Target, the protein archease from Euryarchaeota: MKPFEYLEHTADIKFRSYGRTLEEVFSNAAKALFNSMIDLNDIDIELEEEIVVEGGDLEFLLYNWLSELFYIFDAKRMLFSEFDVNVRDKDEGYSLRGNARGEEIKEKHIFNTGIKAVTLHDIFVRSDSGDGYICQVVLDV

Starting design, an 83-residue minibinder: MTEKERIIRELSEKSGLSEEIVAELMEEELRRLLEGIGVLEAVREAVEEIHEKHPEISKQTKERVMANADFQRMVKKLHAALQ

Structure prediction before any mutation:
């Protein structure tokens, strides 16, 4: 018999975000992504990036939105804390135009968690009684 | 060249994956759709299957290729044509 044991556990982050519109819920999901890595209040607004993505359904659109933001963070070393999102219906899916505002990574920035990827695992976008939306995302850590 | 071939080439160039791997991802999703598996689960299973063959490529890279709107439109078109 042993006094204790450690179990293997994934440190993946699952979050839900909410909004009255698709644009609001997608903006809040972007906030959740960055807040998982660093306190949003530590990100000053000095620059802006425009993002355009498409998706055949809302789940792929959400995945592509968050994955593009994460790519920009990783490749350009940029952090974002404010987001404006516009979603358009198209014949065979959706288009999203977003503006993300923040700054380049600096020595002042203290990171809480390293994210490996945005995933399609357990992803969803749902209408909440027709007046609001809920989405769910799993981040691989 | 065909629409399928053009999309595979464009995604190969964007992702850095070979055209053969992009084509394999497309074929594995299509096979699962033909078995009646939903699109999100078909993508997840295809990524796992191809990852066993090509573990040097991250799952994220495979997922981003498959989540691309042109990729998904092409798979949907192929699926409809085979039913």
């Amino acid at each position: 018999m042993k006094p204790f044991e450690y179990l293997e556990h994934t440190a993946d982050i699952k979050f839900r975000s909410y909004g009255r519109t698709l644009e609001e819920v997608f903006s809040n999901a972007a906030k959740a992504l960055f807040n998982s890595m660093i306190d949003l209040n530590d990100i000053d607004i000095e620059l802006e990036e425009e993002i355009v993505v498409e998706g055949g359904d809302l789940e792929f659109l959400l995945y592509n939105w968050l994955s593009e933001l994460f790519y920009i963070f990783d490749a350009k070393r940029m952090l974002f804390s404010e987001f404006d999102v516009n979603v358009r219906d198209k014949d065979e899916g959706y288009s999203l135009r977003g503006n993300a505002r923040g700054e380049e990574i600096k020595e002042k920035h203290i990171f809480n968690t390293g994210i490996k990827a945005v995933t399609l695992h357990d992803i969803f976008v749902r209408s909440d009684s027709g007046d609001g939306y809920i989405c769910q995302v799993v981040l691989d850590v | 060249m065909t629409e399928k071939e053009r999309i595979i080439r464009e995604l190969s160039e964007k992702s850095g994956l070979s055209e053969e791997i992009v084509a394999e991802l497309m074929e594995e999703e299509l096979r699962r759709l033909l078995e009646g598996i939903g699109v999100l689960e078909a993508v997840r299973e295809a990524v796992e299957e191809i990852h066993e063959k090509h573990p040097e490529i991250s799952k994220q890279t495979k997922e981003r290729v498959m989540a691309n709107a042109d990729f998904q439109r092409m798979v949907k078109k192929l699926h409809a044509a085979l039913q």

The site centres on a target helix bearing Phe60 and Tyr63, with acidic Glu59 and Glu68 alongside. Nearby strands and loops contribute Glu54, Glu92, Ala117 and Leu120. The binder meets this surface with helices 3, 4 and 5.

All structures and outcomes here are computed predictions, with no experiment behind them. Each mutant is made from, and compared with, the baseline: the best design so far.

## Mutant 1

Problem: What does A69Y do in binder helix 5?

Solution: The modelled interface improves, and the mutation is kept. Alanine touches only target Glu54, whereas tyrosine also reaches Gly55, Gly56 and Glu92, hydrogen bonding to the Glu92 backbone. The glycines probably leave room for a flat ring. Binder Arg73 switches its salt bridge from target Glu54 to Glu92.

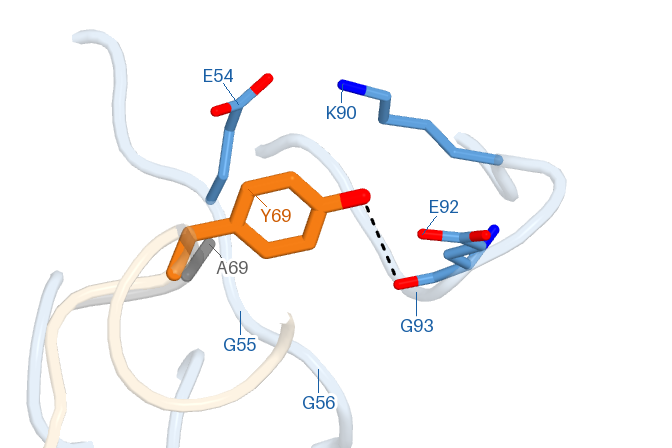
A69Y, with the old side chain gray, the new one orange, and target residues including Glu54, Gly55, Gly56 and Glu92 blue. Here and below, any dashes link polar atoms that lie close in one sampled model; only those that persist from model to model count as bonds in the text.

## Mutant 2

Problem: How does L40K fare in helix 3?

Solution: It scores below the baseline and is dropped. Lysine forms salt bridges with target Asp57 and Glu59 but gives up Ile123, and binder Tyr69 loses its hydrogen bond. Such losses may outweigh the charge pairing.

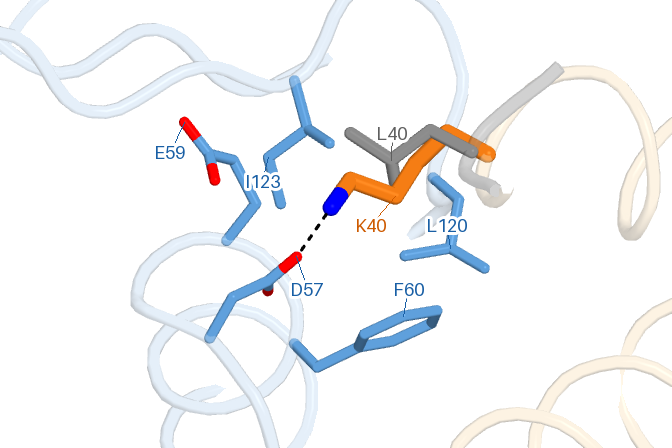
L40K beside target Asp57, Glu59, Phe60 and Ile123.

## Mutant 3

Problem: What follows from E63Y in helix 4?

Solution: Predicted binding is much weaker, so the baseline stays. The glutamate touches target Leu120 and hydrogen bonds to its backbone. The mutant cannot be placed reliably, leaving no new contacts to interpret.

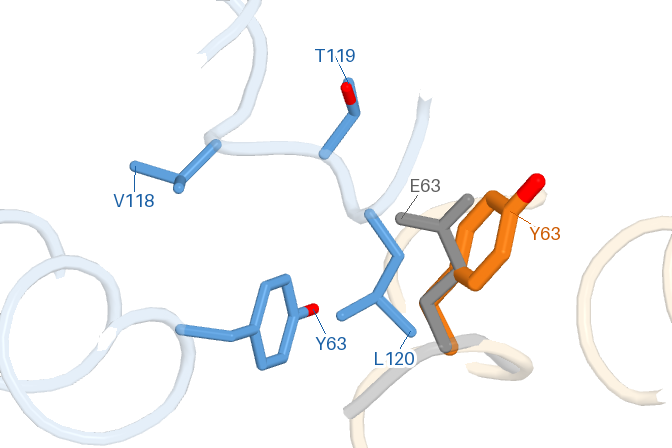
E63Y near target Tyr63, Thr119 and Leu120.

## Mutant 4

Problem: How does Q60I, also in helix 4, compare?

Solution: The modelled interface deteriorates, and glutamine stays. Both side chains touch target Ala117, but binder Val43 loses target Phe60 and binder Glu63 loses its hydrogen bond to target Leu120. The branched isoleucine may shift the fit.

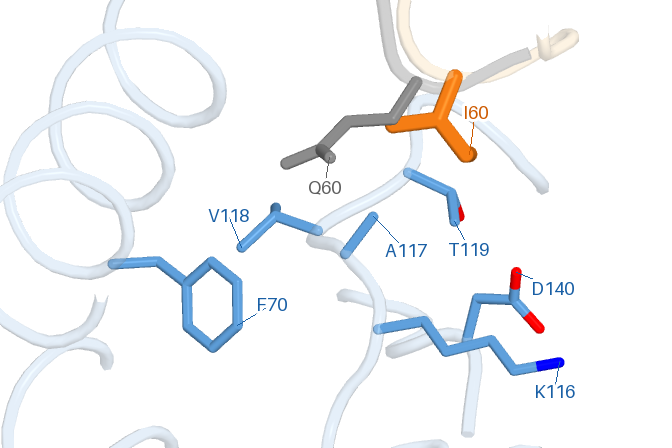
Q60I with target Phe70, Ala117 and Val118.

## Mutant 5

Problem: What happens with L40K+A46V+E63Y, across helices 3 and 4?

Solution: Predicted binding is stronger, and all three enter the baseline. Binder Lys40 pairs with target Asp57, binder Tyr63 lies against target Tyr63, Thr119 and Leu120, and position 46 still makes no lasting contact. Binder Val43 moves from target Phe60 to Leu120, while binder Arg44 and Gln60 gain target His121 and Phe70, respectively.

L40K and E63Y each score below the baseline alone, so their effects evidently depend on context. A46V is not tested separately, and no single mutation can take the credit.

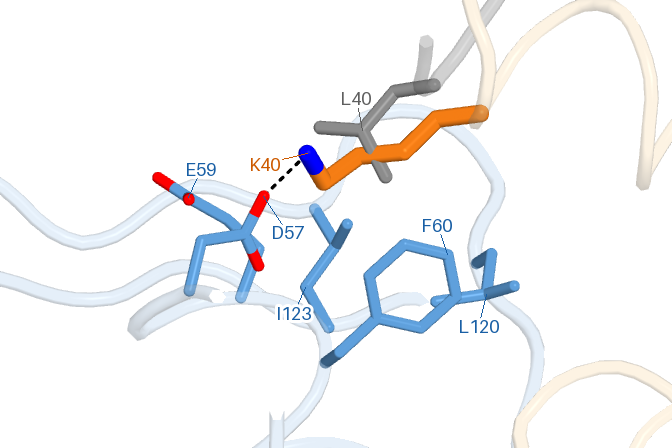
L40K, one of the three mutations, beside target Asp57, Glu59 and Phe60.

## Mutant 6

Problem: What is the effect of R44N in helix 3?

Solution: The modelled interface improves greatly, making this the baseline. Arginine merely rests against target His121, while asparagine touches both Leu120 and His121 and hydrogen bonds to their backbones. Its short amide seems well matched to this loop. Binder Tyr69 also gains target Lys90.

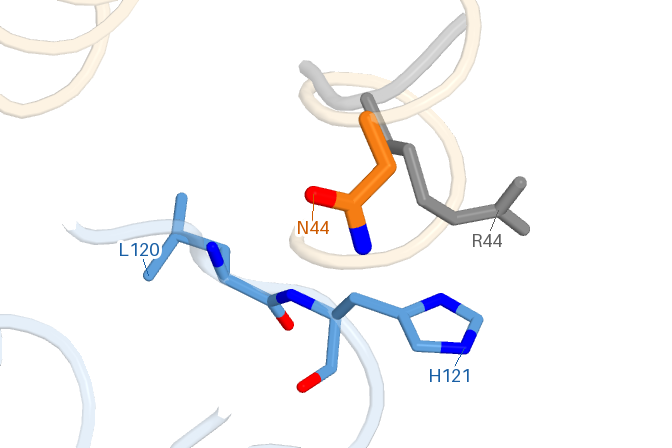
R44N next to target Leu120 and His121.

## Mutant 7

Problem: Where does K40R leave the design?

Solution: It scores about level with the baseline, so lysine stays. Either residue bridges to target Asp57 and Glu59 and touches Phe60, suggesting that the two positive groups serve equally here.

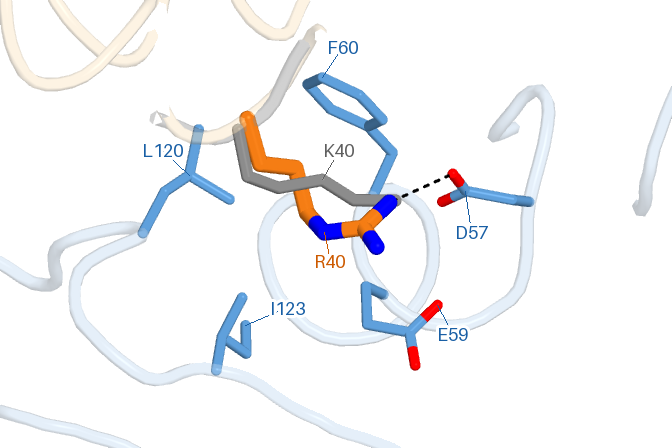
K40R with target Asp57, Glu59 and Phe60.

## Mutant 8

Problem: What comes of Q60E?

Solution: Predicted binding is essentially unchanged, and the mutation is not kept. Glutamate still touches target Phe70 and Ala117 but lacks glutamine's hydrogen bond to the Val118 backbone. Binder Arg64 gains a backbone hydrogen bond to target Tyr63, which may compensate.

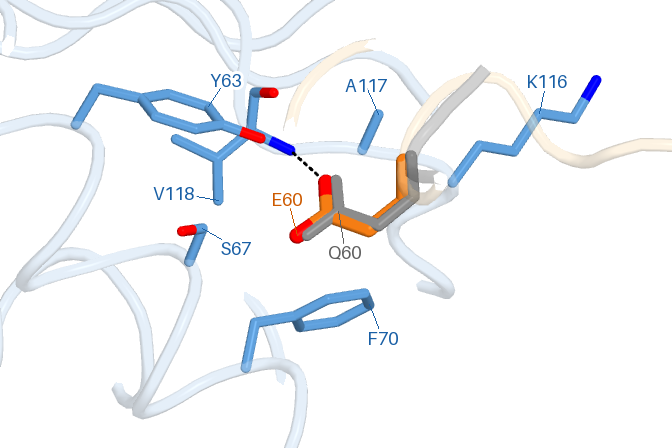
Q60E near target Phe70, Ala117 and Val118.

## Mutant 9

Problem: How does the design respond to R64E in helix 4?

Solution: It scores far below the baseline, which stands. Arginine forms a salt bridge with target Glu68, hydrogen bonds to Ser67 and leans on Tyr71. Glutamate only grazes that helix and is probably repelled by Glu68.

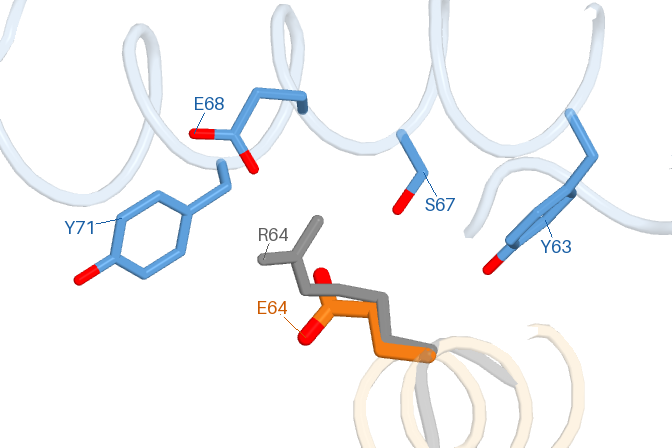
R64E facing target Ser67, Glu68 and Tyr71.

## Mutant 10

Problem: What does K59R+Y63F+R64K do to helix 4's interface?

Solution: The modelled interface deteriorates sharply, and none is kept. Binder Phe63 retains the tyrosine's contacts and adds target His121. However, position 59 loses its salt bridge to target Asp140, and position 64 trades target Ser67, Glu68 and Tyr71 for a backbone hydrogen bond to Tyr63. Each mutation looks conservative, and their shares of the loss cannot be separated.

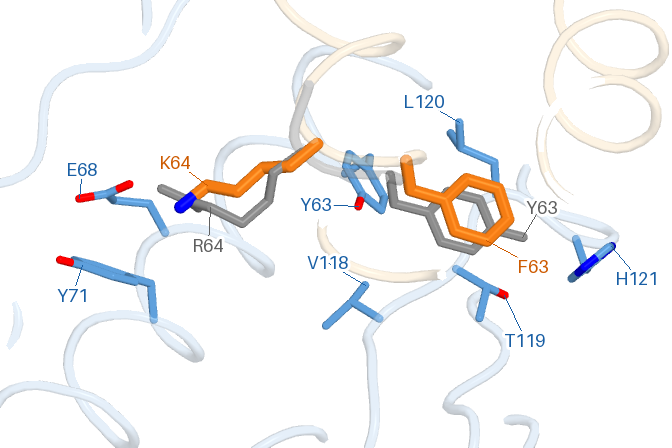
Y63F+R64K among target Tyr63, Glu68, Tyr71, Leu120 and His121.

## Mutant 11

Problem: How does Y63K fare?

Solution: Much weaker predicted binding leaves the baseline in place. The binder's tyrosine covers target Tyr63, Thr119 and Leu120, and with lysine no dependable arrangement emerges. A flexible, charged chain may be a poor substitute for the ring in this background.

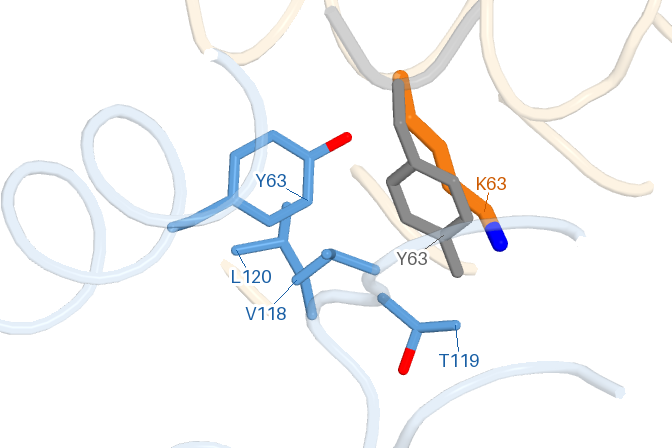
Y63K beside target Tyr63, Thr119 and Leu120.

## Mutant 12

Problem: What results from V43W+R64W+R73Y, spanning helices 3 to 5?

Solution: The mutant scores far below the baseline and is discarded. Aromatics replace the binder residues that touch target Leu120 and pair with Glu68 and Glu92. Added bulk and lost charge are both plausible causes, but the complex is too uncertain to tell.

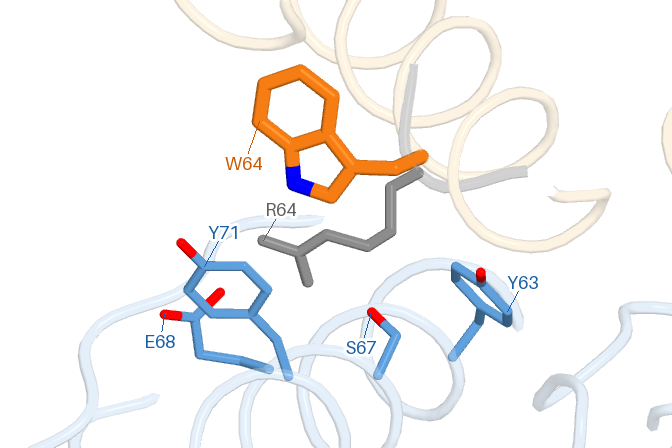
R64W laid onto the earlier design's pose, with target Tyr63, Ser67, Glu68 and Tyr71.

## Mutant 13

Problem: What happens with A67W in helix 4?

Solution: Predicted binding is far weaker, so alanine stays. It nestles against target Phe60 and Tyr63, with a backbone hydrogen bond to Asn64. Tryptophan yields no trustworthy placement, probably for lack of room.

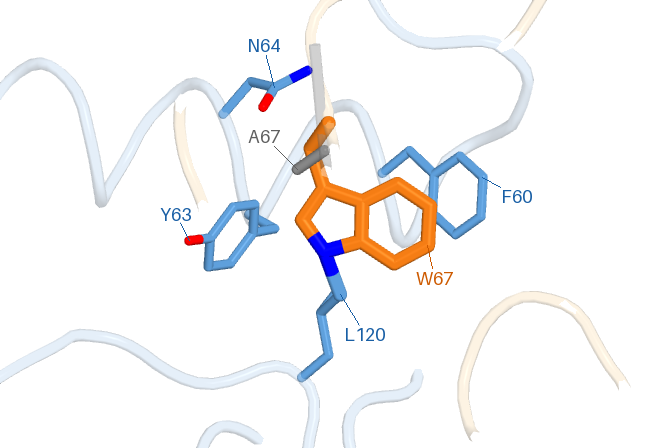
A67W with target Phe60, Tyr63 and Asn64.

## Mutant 14

Problem: How does R64H compare?

Solution: The modelled interface deteriorates markedly, and arginine remains. Histidine only brushes target Tyr63, Ser67 and Glu68. Shorter and mostly uncharged, it apparently cannot reproduce arginine's salt bridge and hydrogen bonds.

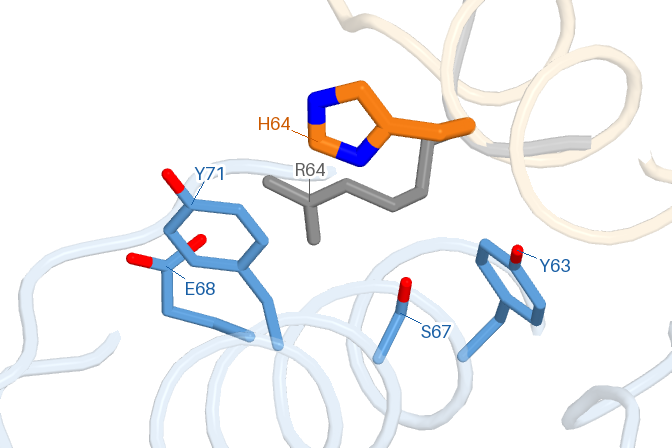
R64H near target Tyr63, Ser67, Glu68 and Tyr71.

## Mutant 15

Problem: What is the effect of Q60F?

Solution: The mutant roughly ties with the baseline and is not adopted. Phenylalanine keeps target Phe70 and Ala117 and adds Ser67 and Tyr71. The hydrogen bond to target Val118 disappears, as does binder Lys59's salt bridge, so gains and losses may cancel.

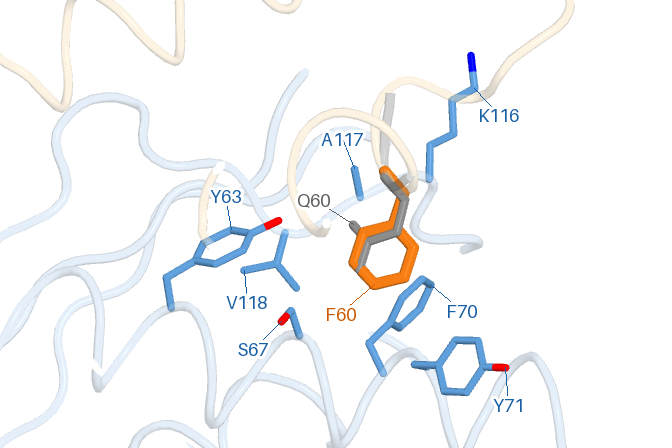
Q60F among target Ser67, Phe70, Tyr71 and Ala117.

## Mutant 16

Problem: What does N68E do in the loop between helices 4 and 5?

Solution: It scores far below the baseline and is dropped. Asparagine only skims target Asn64, and glutamate finds no lasting partner. Binder Phe71 and Met74 gain contacts, but Lys40 loses its bridge to target Glu59, Ala67 its bond to target Asn64, and Tyr69 its contact with target Glu54. This suggests that the loop helps position the helices.

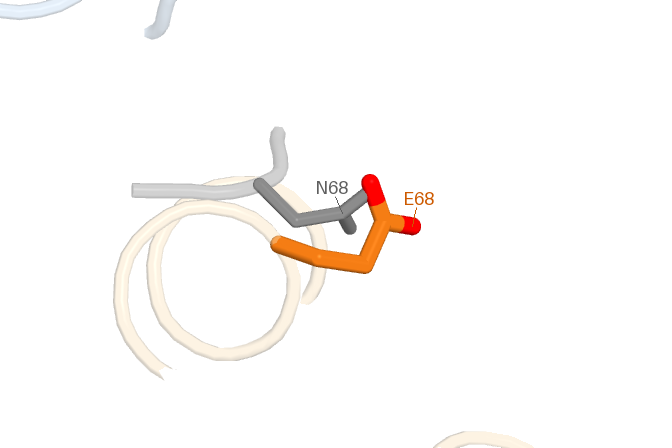
N68E, with no target residue close enough to be drawn.

## Mutant 17

Problem: What follows from A67P?

Solution: Predicted binding is much weaker, and the baseline holds. The mutant has no reliable position on the target. Proline lacks an amide hydrogen and strains helices, so it may disrupt alanine's close fit and backbone bond with target Asn64.

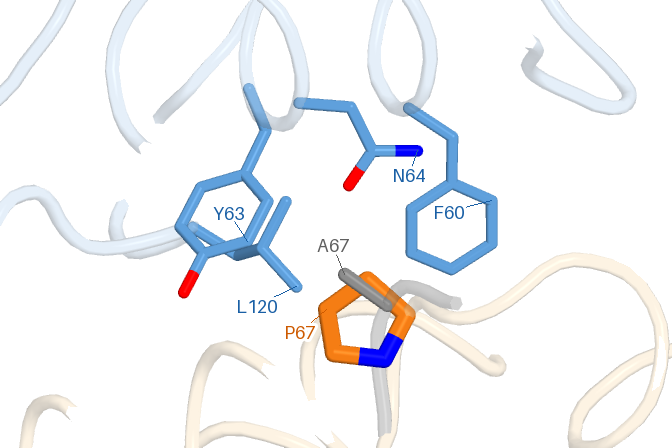
A67P beside target Phe60, Tyr63 and Asn64.

## The resulting design

The best design carries L40K+R44N+A46V+E63Y+A69Y and scores far above the start, with a confidently predicted interface.

Its sequence: MTEKERIIRELSEKSGLSEEIVAELMEEELRRLLEGIGVKEAVNEVVEEIHEKHPEISKQTKYRVMANYDFQRMVKKLHAALQ

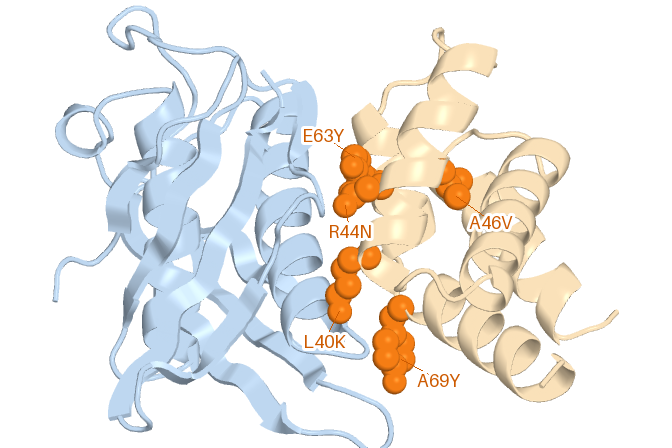
The whole final complex, with the target pale blue, the binder pale orange and side chains that differ from the start as orange spheres.

## What this target wants

The predictions favor positive binder residues opposite the target's acids: lysine or arginine at 40 for Asp57 and Glu59, and especially arginine at 64 for Glu68. Binder Lys59 and Arg73 pair with target Asp140 and Glu92, though neither is tested alone.

They also favor side chains that hydrogen bond to target loop backbones, namely asparagine at 44 and tyrosine at 69. Binder Val39, Gln72 and the small Ala67 surround target Phe60. Tyrosine at binder position 63 is favored in the company of Lys40 and Val46, but not alone. Position 60 accepts glutamine, glutamate or phenylalanine, although isoleucine scores lower in an earlier background.

The models argue against tryptophan or proline at binder position 67, glutamate or histidine at 64, lysine at 63, and glutamate at 68, even though that loop residue hardly meets the target.